# Antibody Fv designs against an EthD domain protein

The starting design was an antibody Fv lying across the helices of an EthD domain-containing protein from Alphaproteobacteria, also reaching a loop and a strand. All structures, and all gains, losses and ties, were computational estimates rather than measurements.

Target: MFKAIILLKRRDDLPEAQFRDWWLSGHAPLVRQLPGLRKAVFNLLHEAPYDGVSELWFDSQADFEAAYATEAGKAVAADTLAHVSARIRMLAEEHVIVGA

Starting design: VH: QVQLQQSDAELVKPGASVKISCKASGYNFTYSEFHWVKQKPEQGLEWIGYISLKYGLTKYNEKFKGKATLTADKSSSTAYMQLNSLTSEDSAVYFCKMNNLDYWGQGTTLTVSS VL: DIVMTQSQKFMSTSLGNRVSVTCKASQNISDFLAWFQQKPGQSPKTLIYSASTRASGVPDRFTGSGSGTDFTLTINNVQSEDLAEYFCQQLQSFPFTFGGGTKLEIK

Structure prediction before any mutation:
Amino acid sequence: MFKAIILLKRRDDLPEAQFRDWWLSGHAPLVRQLPGLRKAVFNLLHEAPYDGVSELWFDSQADFEAAYATEAGKAVAADTLAHVSARIRMLAEEHVIVGA
Amino acid sequence: QVQLQQSDAELVKPGASVKISCKASGYNFTYSEFHWVKQKPEQGLEWIGYISLKYGLTKYNEKFKGKATLTADKSSSTAYMQLNSLTSEDSAVYFCKMNNLDYWGQGTTLTVSS
Amino acid sequence: DIVMTQSQKFMSTSLGNRVSVTCKASQNISDFLAWFQQKPGQSPKTLIYSASTRASGVPDRFTGSGSGTDFTLTINNVQSEDLAEYFCQQLQSFPFTFGGGTKLEIK
């Protein structure tokens, strides 16, 4: 499993509540349409320099890149750009220490 | 099919006001922002500001504060820009665009002439 | 305000050639940059956002590159319909300023 971790900082002009509403209600539906997406988790951060962290799971890095090349992926990228002042994408190798 | 339809060209006298509309269709625009851009011949493009449809949140380029007033009607997915105290410097083509979609309106030409 | 500089106001090329349009930001804007194409008499169209992501319906011959302060729009295999003016815009911080534009002529 391939995992992408994305840190988001809201634009300075967006109140926290409006950013959270957009992210969970406006943006998440677009993310659900990404082809090849196996799992996605949106984390609301508290007392942190960033406002949110998304975790996206794909079968491979190639599947992740292909998803963002589609119409759905381009819509996700454009929507993100519209609402953030910082976005950091990190590729992750996941190692489970304790299972359910 | 996403469309941004702007109101027709305006010819007005100095000192007047105009209100330009931008109607969006073909998408759920609840979380969209309507951005406005001015283009004068030979002077390029200037960002004026935006209004959010759901919240009515506005942000203006300081250059246009007092000149432009942005409003929106959520039920019709229509944004409006009012330009006040018009001078010849306000003669331009004005565009609306959606920030989370790759669409521009067709432009509204404003001519301020005595 | 962040100043966006397109140092080449005019560029001339031939069909099939490769051209590069440059854009420089006065401060770091990460990858918060978009490219627009405006053909004569038309409204602008978005070509590239996030510095390198092609907008819907944009041919593969348009590519964007760069981050931070230096950005490039590359047009491979230039076609006659690429006669246009090209603008960059930063989307990092308000006001969202545009570059002065680069007019591309096709010989």
């Amino acid at each position: 499993m391939f995992k992408a971790i994305i840190l988001l900082k809201r634009r300075d002009d967006l109140p926290e509540a409006q950013f959270r509403d957009w992210w969970l209600s406006g943006h998440a539906p677009l993310v659900r349409q990404l082809p090849g997406l196996r799992k996605a988790v949106f984390n609301l951060l508290h007392e942190a320099p960033y406002d949110g962290v998304s975790e996206l799971w794909f079968d491979s890095q190639a599947d992740f890149e292909a998803a963002y090349a589609t119409e759905a992926g381009k819509a996700v990228a454009a929507d993100t750009l519209a609402h953030v002042s910082a976005r950091i994408r990190m590729l992750a190798e996941e190692h489970v220490i304790v299972g359910a | 099919q996403v469309q941004l339809q702007q109101s027709d060209a305006e010819l007005v006298k100095p000192g007047a006001s105009v209100k330009i509309s931008c109607k969006a269709s073909g998408y759920n625009f609840t979380y969209s922002e309507f951005h406005w851009v001015k283009q004068k011949p030979e002077q390029g493009l200037e960002w004026i500001g935006y209004i959010s449809l759901k919240y009515g949140l506005t942000k203006y380029n300081e250059k246009f504060k007092g000149k432009a007033t942005l409003t929106a009607d959520k039920s019709s997915s229509t944004a409006y820009m009012q330009l006040n105290s018009l001078t010849s410097e306000d003669s331009a083509v004005y565009f609306c665009k959606m920030n989370n979609l790759d669409y521009w309106g067709q432009g509204t030409t404003l001519t301020v002439s005595s | 305000d962040i100043v966006m500089t397109q140092s080449q106001k005019f560029m001339s090329t031939s069909l099939g050639n490769r051209v590069s349009v440059t854009c420089k930001a006065s401060q770091n804007i990460s990858d918060f940059l978009a490219w627009f194409q405006q053909k004569p008499g038309q409204s602008p169209k978005t070509l590239i956002y996030s510095a390198s992501t092609r907008a819907s319906g944009v041919p593969d011959r348009f590519t964007g590159s760069g981050s931070g302060t230096d950005f490039t729009l590359t047009i491979n295999n230039v076609q006659s319909e690429d006669l246009a003016e090209y603008f960059c815009q930063q989307l990092q911080s308000f006001p969202f300023t545009f570059g002065g534009g680069t007019k591309l002529e096709i010989k």

Numbering is sequential along each chain. The reference means the best design so far, initially the starting one.

## Heavy-chain E33D, L57Y; light-chain Y49R

Heavy-chain E33 formed a salt bridge with target R11, and L57 grazed the target. Light-chain Y49 covered target K74, A77, A78 and L81. This design was expected to bind far more weakly than the reference. It could not be placed reliably; arginine may have suited that largely nonpolar patch poorly.

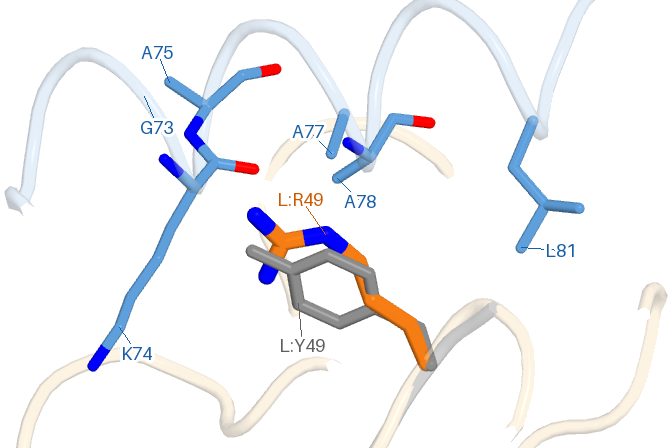
Light-chain Y49R overlaid on the reference pose near target K74, A78 and L81 (old side chain gray, new orange, target blue). Each close-up shows one of several predicted models, with close polar atoms joined by dashes; the description keeps to bonds found in a majority of the models.

## Heavy-chain Y31S; light-chain F32G, S50T

Heavy-chain Y31 lay against target D21, W22, S25 and G26. Light-chain F32 covered target L81 and V84–A86, while S50 hydrogen-bonded to target R87. Following these mutations, the predicted complex was much less stable. No dependable pose emerged, plausibly because two aromatic anchors were gone.

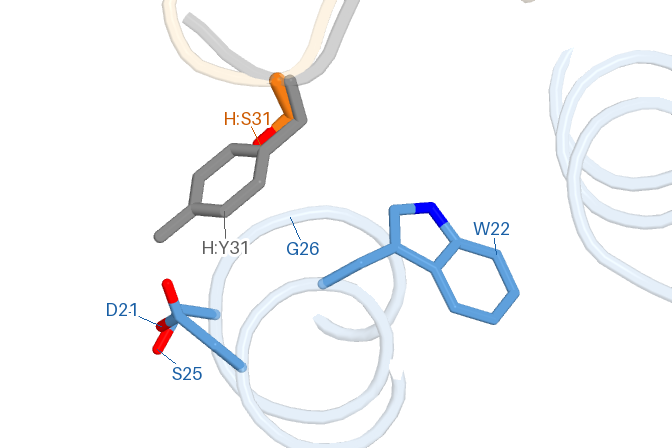
Heavy-chain Y31S overlaid on the reference pose near target D21 and W22.

## Heavy-chain S52Y, Y55K; light-chain S50G, T53R

Heavy-chain S52 had no steady contact, while Y55 engaged target Q18 and D21. Light-chain S50 bonded to target R87, and T53 brushed target K74. Predicted affinity was raised, making this the reference. Heavy-chain Y52 now rested on target Q18, perhaps offsetting the lost hydrogen bonds and light-chain R53's proximity to like-charged target R87.

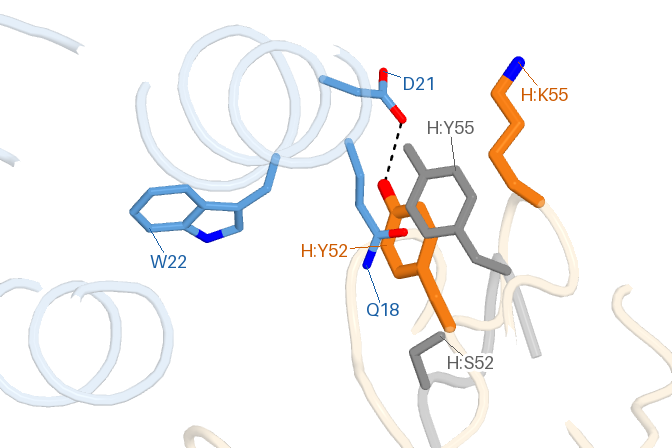
Heavy-chain Y55K and S52Y near target Q18 and D21.

## Heavy-chain Y31Q, Y50Q, N99Q

Y31 covered target D21, W22, S25 and G26; Y50 hydrogen-bonded to target R11 and D13, and N99 to target H83. Much weaker binding than the reference's was expected. The pose was uncertain; flexible glutamines probably replaced the flat rings poorly.

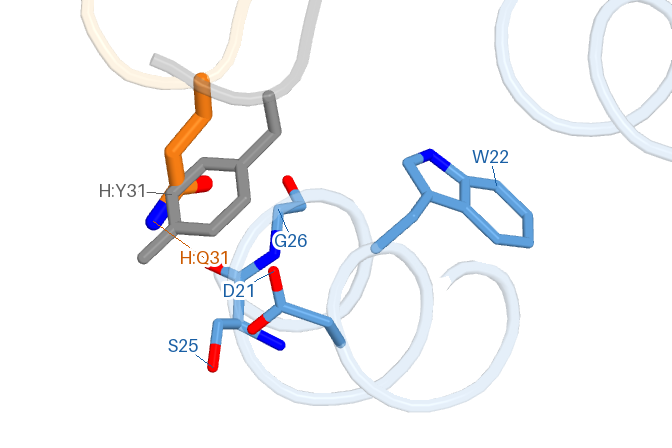
Heavy-chain Y31Q overlaid on the reference pose near target W22 and S25.

## Heavy-chain Y50N, N100E; light-chain Y49F

Heavy-chain Y50 bonded to target R11 and D13, and N100 to target D79. Light-chain Y49 bonded to target K74's backbone. Modelled stability fell sharply, with no trustworthy pose. Glutamate beside target D79 may have been repelled.

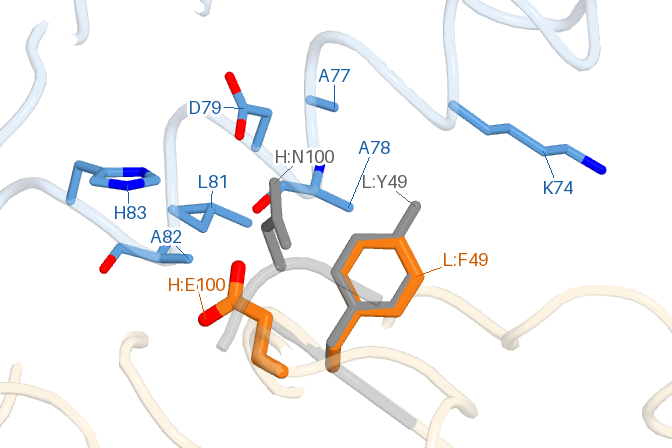
Light-chain Y49F and heavy-chain N100E overlaid on the reference pose near target K74 and D79.

## Heavy-chain K55N, D102F; light-chain Y49I

Heavy-chain K55 grazed target D21, D102 lacked steady contacts, and light-chain Y49 covered target A77, A78 and L81. Predicted affinity rose, and this became the reference. Heavy-chain N55 hydrogen-bonded to target Q18. Heavy-chain F102 and light-chain I49 both met target A78, suggesting that this helix face welcomed hydrophobic groups.

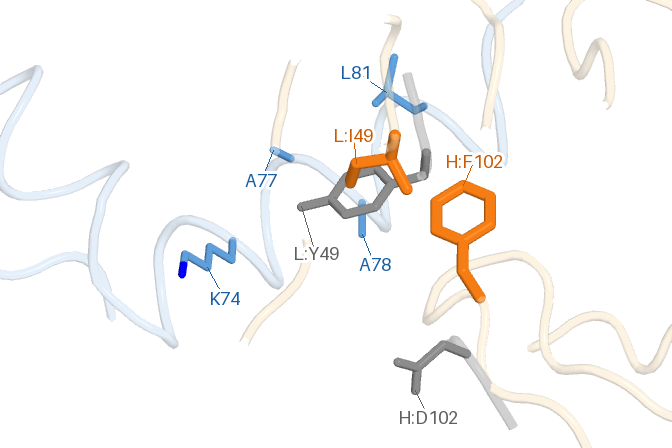
Light-chain Y49I and heavy-chain D102F near target A78 and L81.

## Heavy-chain N100D; light-chain D31W, I49S

Heavy-chain N100 bonded to target D79. Light-chain D31 paired with target R87, and I49 touched target A78 and L81. This design was expected to bind far more weakly. Its placement was unresolved; charge repulsion, a lost salt bridge and reduced packing were all plausible causes.

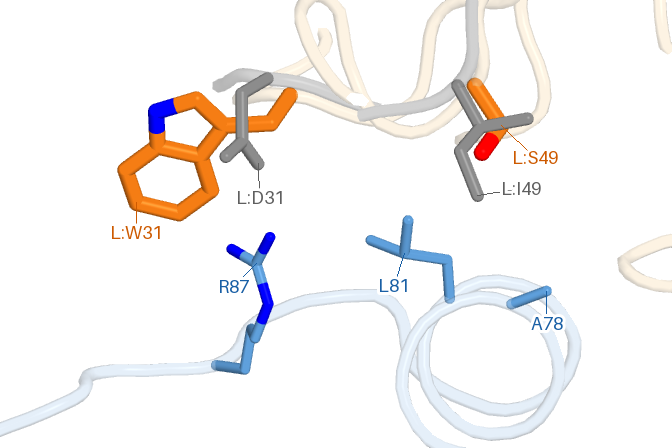
Light-chain D31W and I49S overlaid on the reference pose near target L81 and R87.

## Heavy-chain Y52N, K59R; light-chain F32S

Heavy-chain Y52 touched target Q18, and K59 target D13; light-chain F32 covered target L81 and V84–A86. The computed complex was much less stable. Heavy-chain R59 gained a bond to target D13's backbone, but both small replacements scarcely reached the target, which probably mattered more.

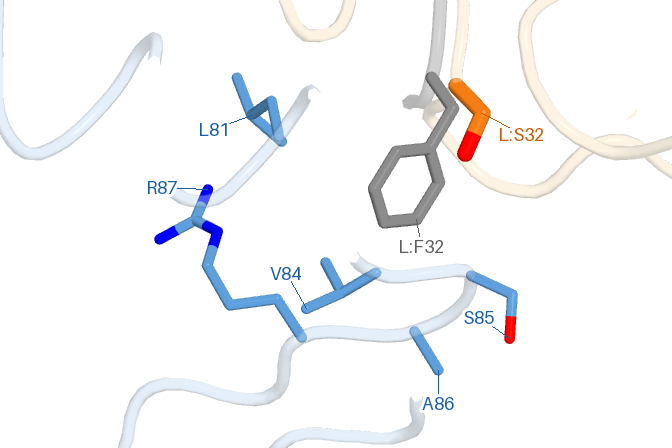
Light-chain F32S near target L81, V84 and S85.

## Heavy-chain Y27H, Y31H, K54G; light-chain F96L

Heavy-chain Y27 brushed target L30, Y31 covered the target helix around W22, and K54 paired with target D21. Light-chain F96 rested on target R11. Predicted affinity dropped steeply. Heavy-chain H31 bonded to target D21 but left W22, and the other replacements lacked steady contacts. Lost packing and the missing salt bridge likely contributed.

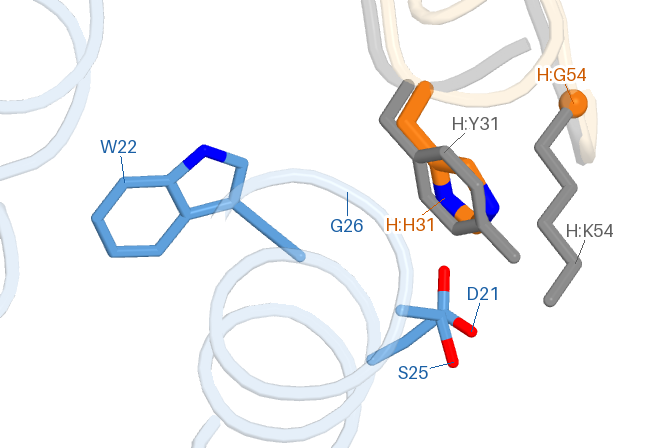
Heavy-chain Y31H and K54G near target D21 and W22.

## Light-chain F94L

F94 lay against target D13. This design was expected to bind more tightly and became the reference. L94 touched the same residue, so the contacts did not explain the gain.

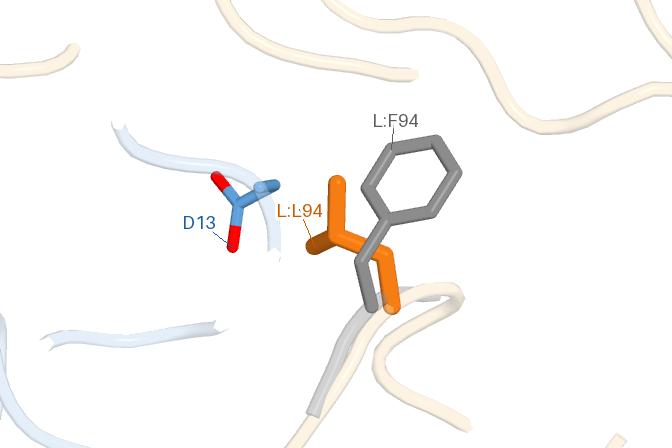
Light-chain F94L beside target D13.

## Heavy-chain Y27L, N100K; light-chain F96H

Heavy-chain Y27 grazed target L30, N100 bonded to target D79, and light-chain F96 touched target R11. The modelled complex was less stable. No replacement held a steady contact, even lysine with acidic target D79, suggesting that fit mattered beyond charge.

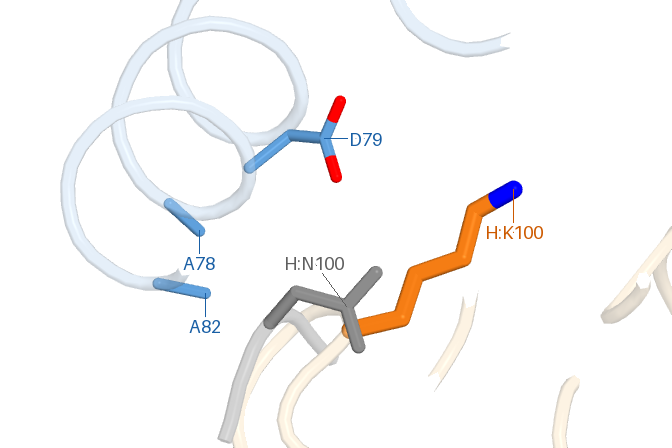
Heavy-chain N100K near target D79.

## Heavy-chain K59L; light-chain S56E, L94P

Heavy-chain K59 and light-chain L94 touched target D13; light-chain S56 hydrogen-bonded to target E71. Predicted affinity was greatly lowered. The D13 contacts persisted, and light-chain E56 paired with target K74 but approached E71. That repulsion, or proline's loop constraint, may have hurt.

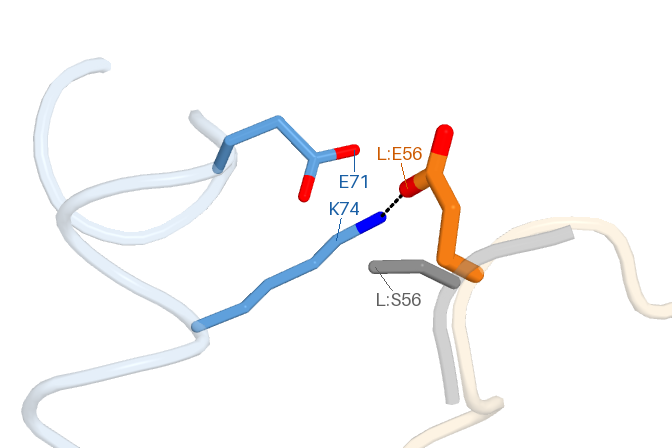
Light-chain S56E near target E71 and K74.

## Heavy-chain Y31Q; light-chain F32W, S56K

Heavy-chain Y31 covered the target helix around W22, light-chain F32 the patch around target V84, and light-chain S56 bonded to target E71. Far weaker binding was expected. Light-chain K56 paired with target E71, and W32 bonded to target S85's backbone. However, light-chain Q92 lost S85, possibly crowded out, and heavy-chain Q31 left target D21.

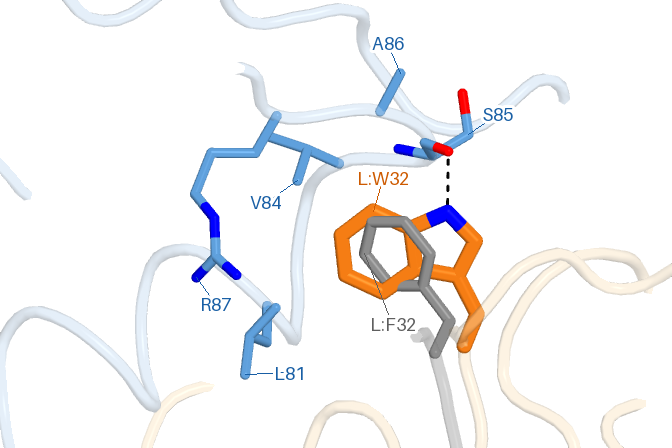
Light-chain F32W near target V84 and S85.

## Light-chain R54S, L91H, L94E

R54 brushed target K74, L91 grazed target R11 and V84, and L94 touched target D13. Computed stability decreased. H91 bonded to target L81's backbone, but E94 put negative charge beside target D13, a likely penalty, and heavy-chain Y50 lost its bond to target R11.

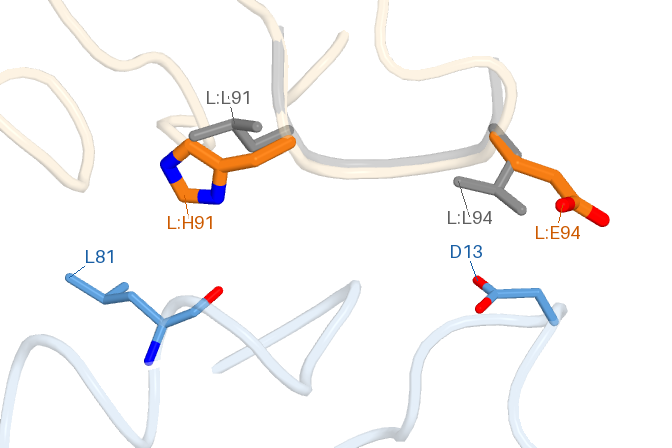
Light-chain L91H and L94E near target L81 and D13.

## Heavy-chain Y27V, Y52H, N55Q; light-chain F32Y

Heavy-chain Y27 grazed target L30, while Y52 and N55 engaged target Q18. Light-chain F32 covered target L81 and V84–A86. Predicted affinity was much lower. Heavy-chain Q55 and light-chain Y32 made new hydrogen bonds, but heavy-chain H52 lost contact and light-chain Q92 lost packing against target S85, perhaps outweighing them.

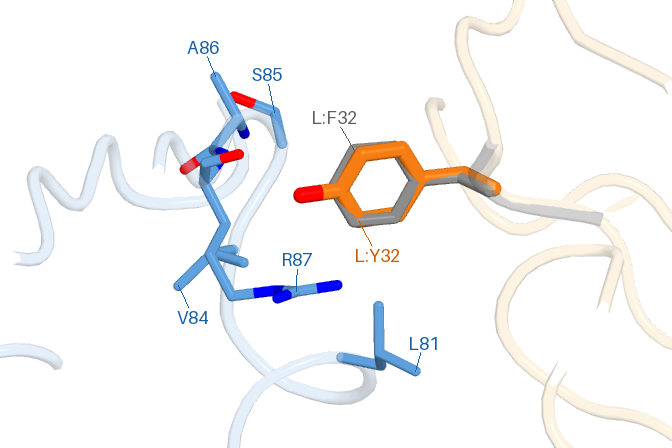
Light-chain F32Y near target A86 and R87.

## Light-chain D31H, L91F, L94K

D31 paired with target R87, L91 skimmed target R11 and V84, and L94 touched target D13. This design was expected to bind much more weakly. F91 reached target L81, and K94 touched D13 without pairing. H31 lost the salt bridge, a plausible cost.

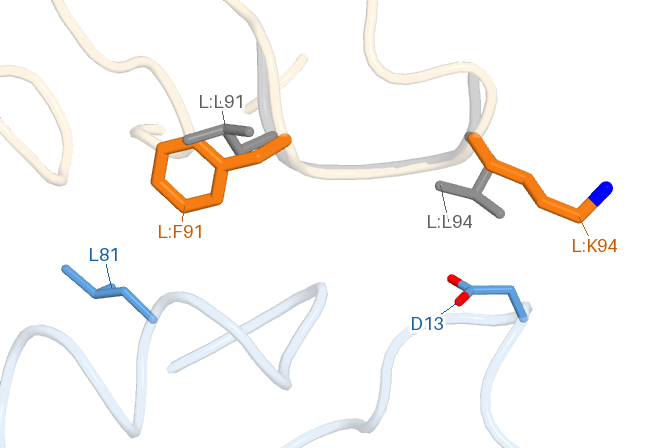
Light-chain L91F and L94K near target L81 and D13.

## Heavy-chain N55Y, L101I; light-chain I49F

Heavy-chain N55 bonded to target Q18, L101 had no steady contact, and light-chain I49 touched target A78 and L81. The predicted complex was more stable, making this the reference. Heavy-chain Y55 packed and bonded at target Q18 and D21, while light-chain F49 extended to target K74 and A77. Broader aromatic coverage probably helped, so phenylalanine alone seemed unlikely to explain the earlier Y49F design's decline.

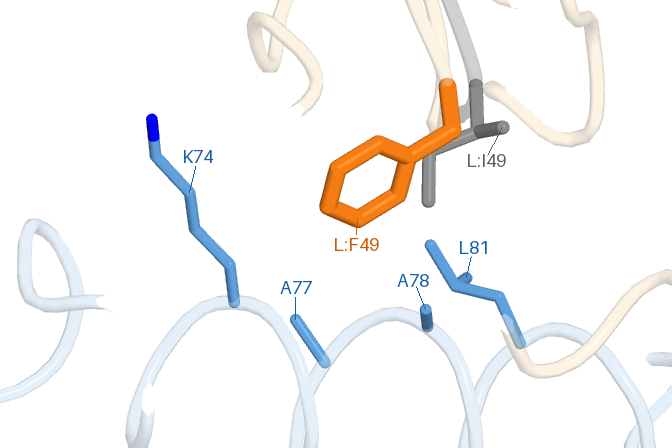
Light-chain I49F near target K74, A77, A78 and L81.

## Light-chain F96Y

F96 rested on target R11. Predicted affinity was essentially unchanged, so the reference stayed. Y96 only brushed R11, while heavy-chain Y50 gained packing on target D13; small shifts may have cancelled.

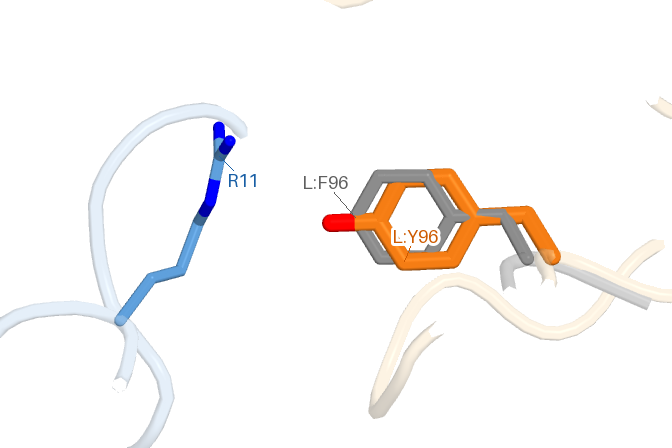
Light-chain F96Y beside target R11.

## The resulting design

The best design came from heavy-chain N55Y and L101I with light-chain I49F, and was predicted to bind far better than the start. Overall it carried heavy-chain S52Y, L101I and D102F, and light-chain Y49F, S50G, T53R and F94L.

Final design: VH: QVQLQQSDAELVKPGASVKISCKASGYNFTYSEFHWVKQKPEQGLEWIGYIYLKYGLTKYNEKFKGKATLTADKSSSTAYMQLNSLTSEDSAVYFCKMNNIFYWGQGTTLTVSS VL: DIVMTQSQKFMSTSLGNRVSVTCKASQNISDFLAWFQQKPGQSPKTLIFGASRRASGVPDRFTGSGSGTDFTLTINNVQSEDLAEYFCQQLQSLPFTFGGGTKLEIK

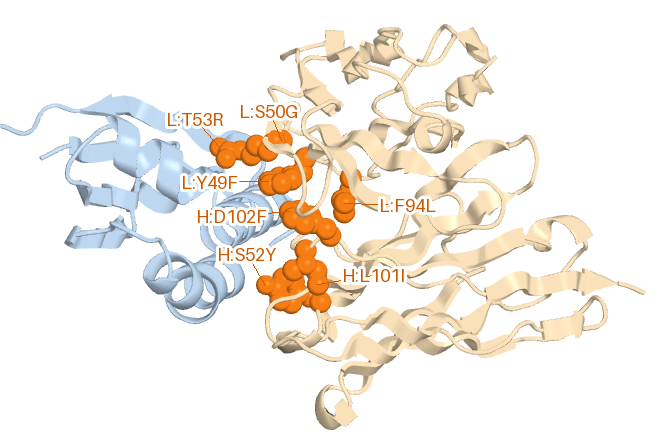
The final complex, with the target pale blue, the binder pale orange and side chains differing from the start as orange spheres.

## What this target wanted

The predictions favored broad hydrophobic coverage: light-chain F49 and heavy-chain F102 around target A78, light-chain F32 over target L81 and V84–A86, and heavy-chain Y31, Y52 and Y55 along the target's L14–G26 stretch. Leucine suited light-chain position 94, and phenylalanine or tyrosine position 96.

Salt bridges joined heavy-chain E33 to target R11, heavy-chain K54 to target D21, and light-chain D31 to target R87. Neutral hydrogen bonders served elsewhere: heavy-chain Y50 at target R11 and D13, heavy-chain N100 at target D79, and light-chain S56 at target E71.

The predictions disfavored replacing heavy-chain Y31 or light-chain F32, breaking those salt bridges, and adding acids beside target D13, E71 or D79. Extra hydrogen bonds often failed to offset lost packing. Most mutations came in groups, so these preferences remained largely inferences.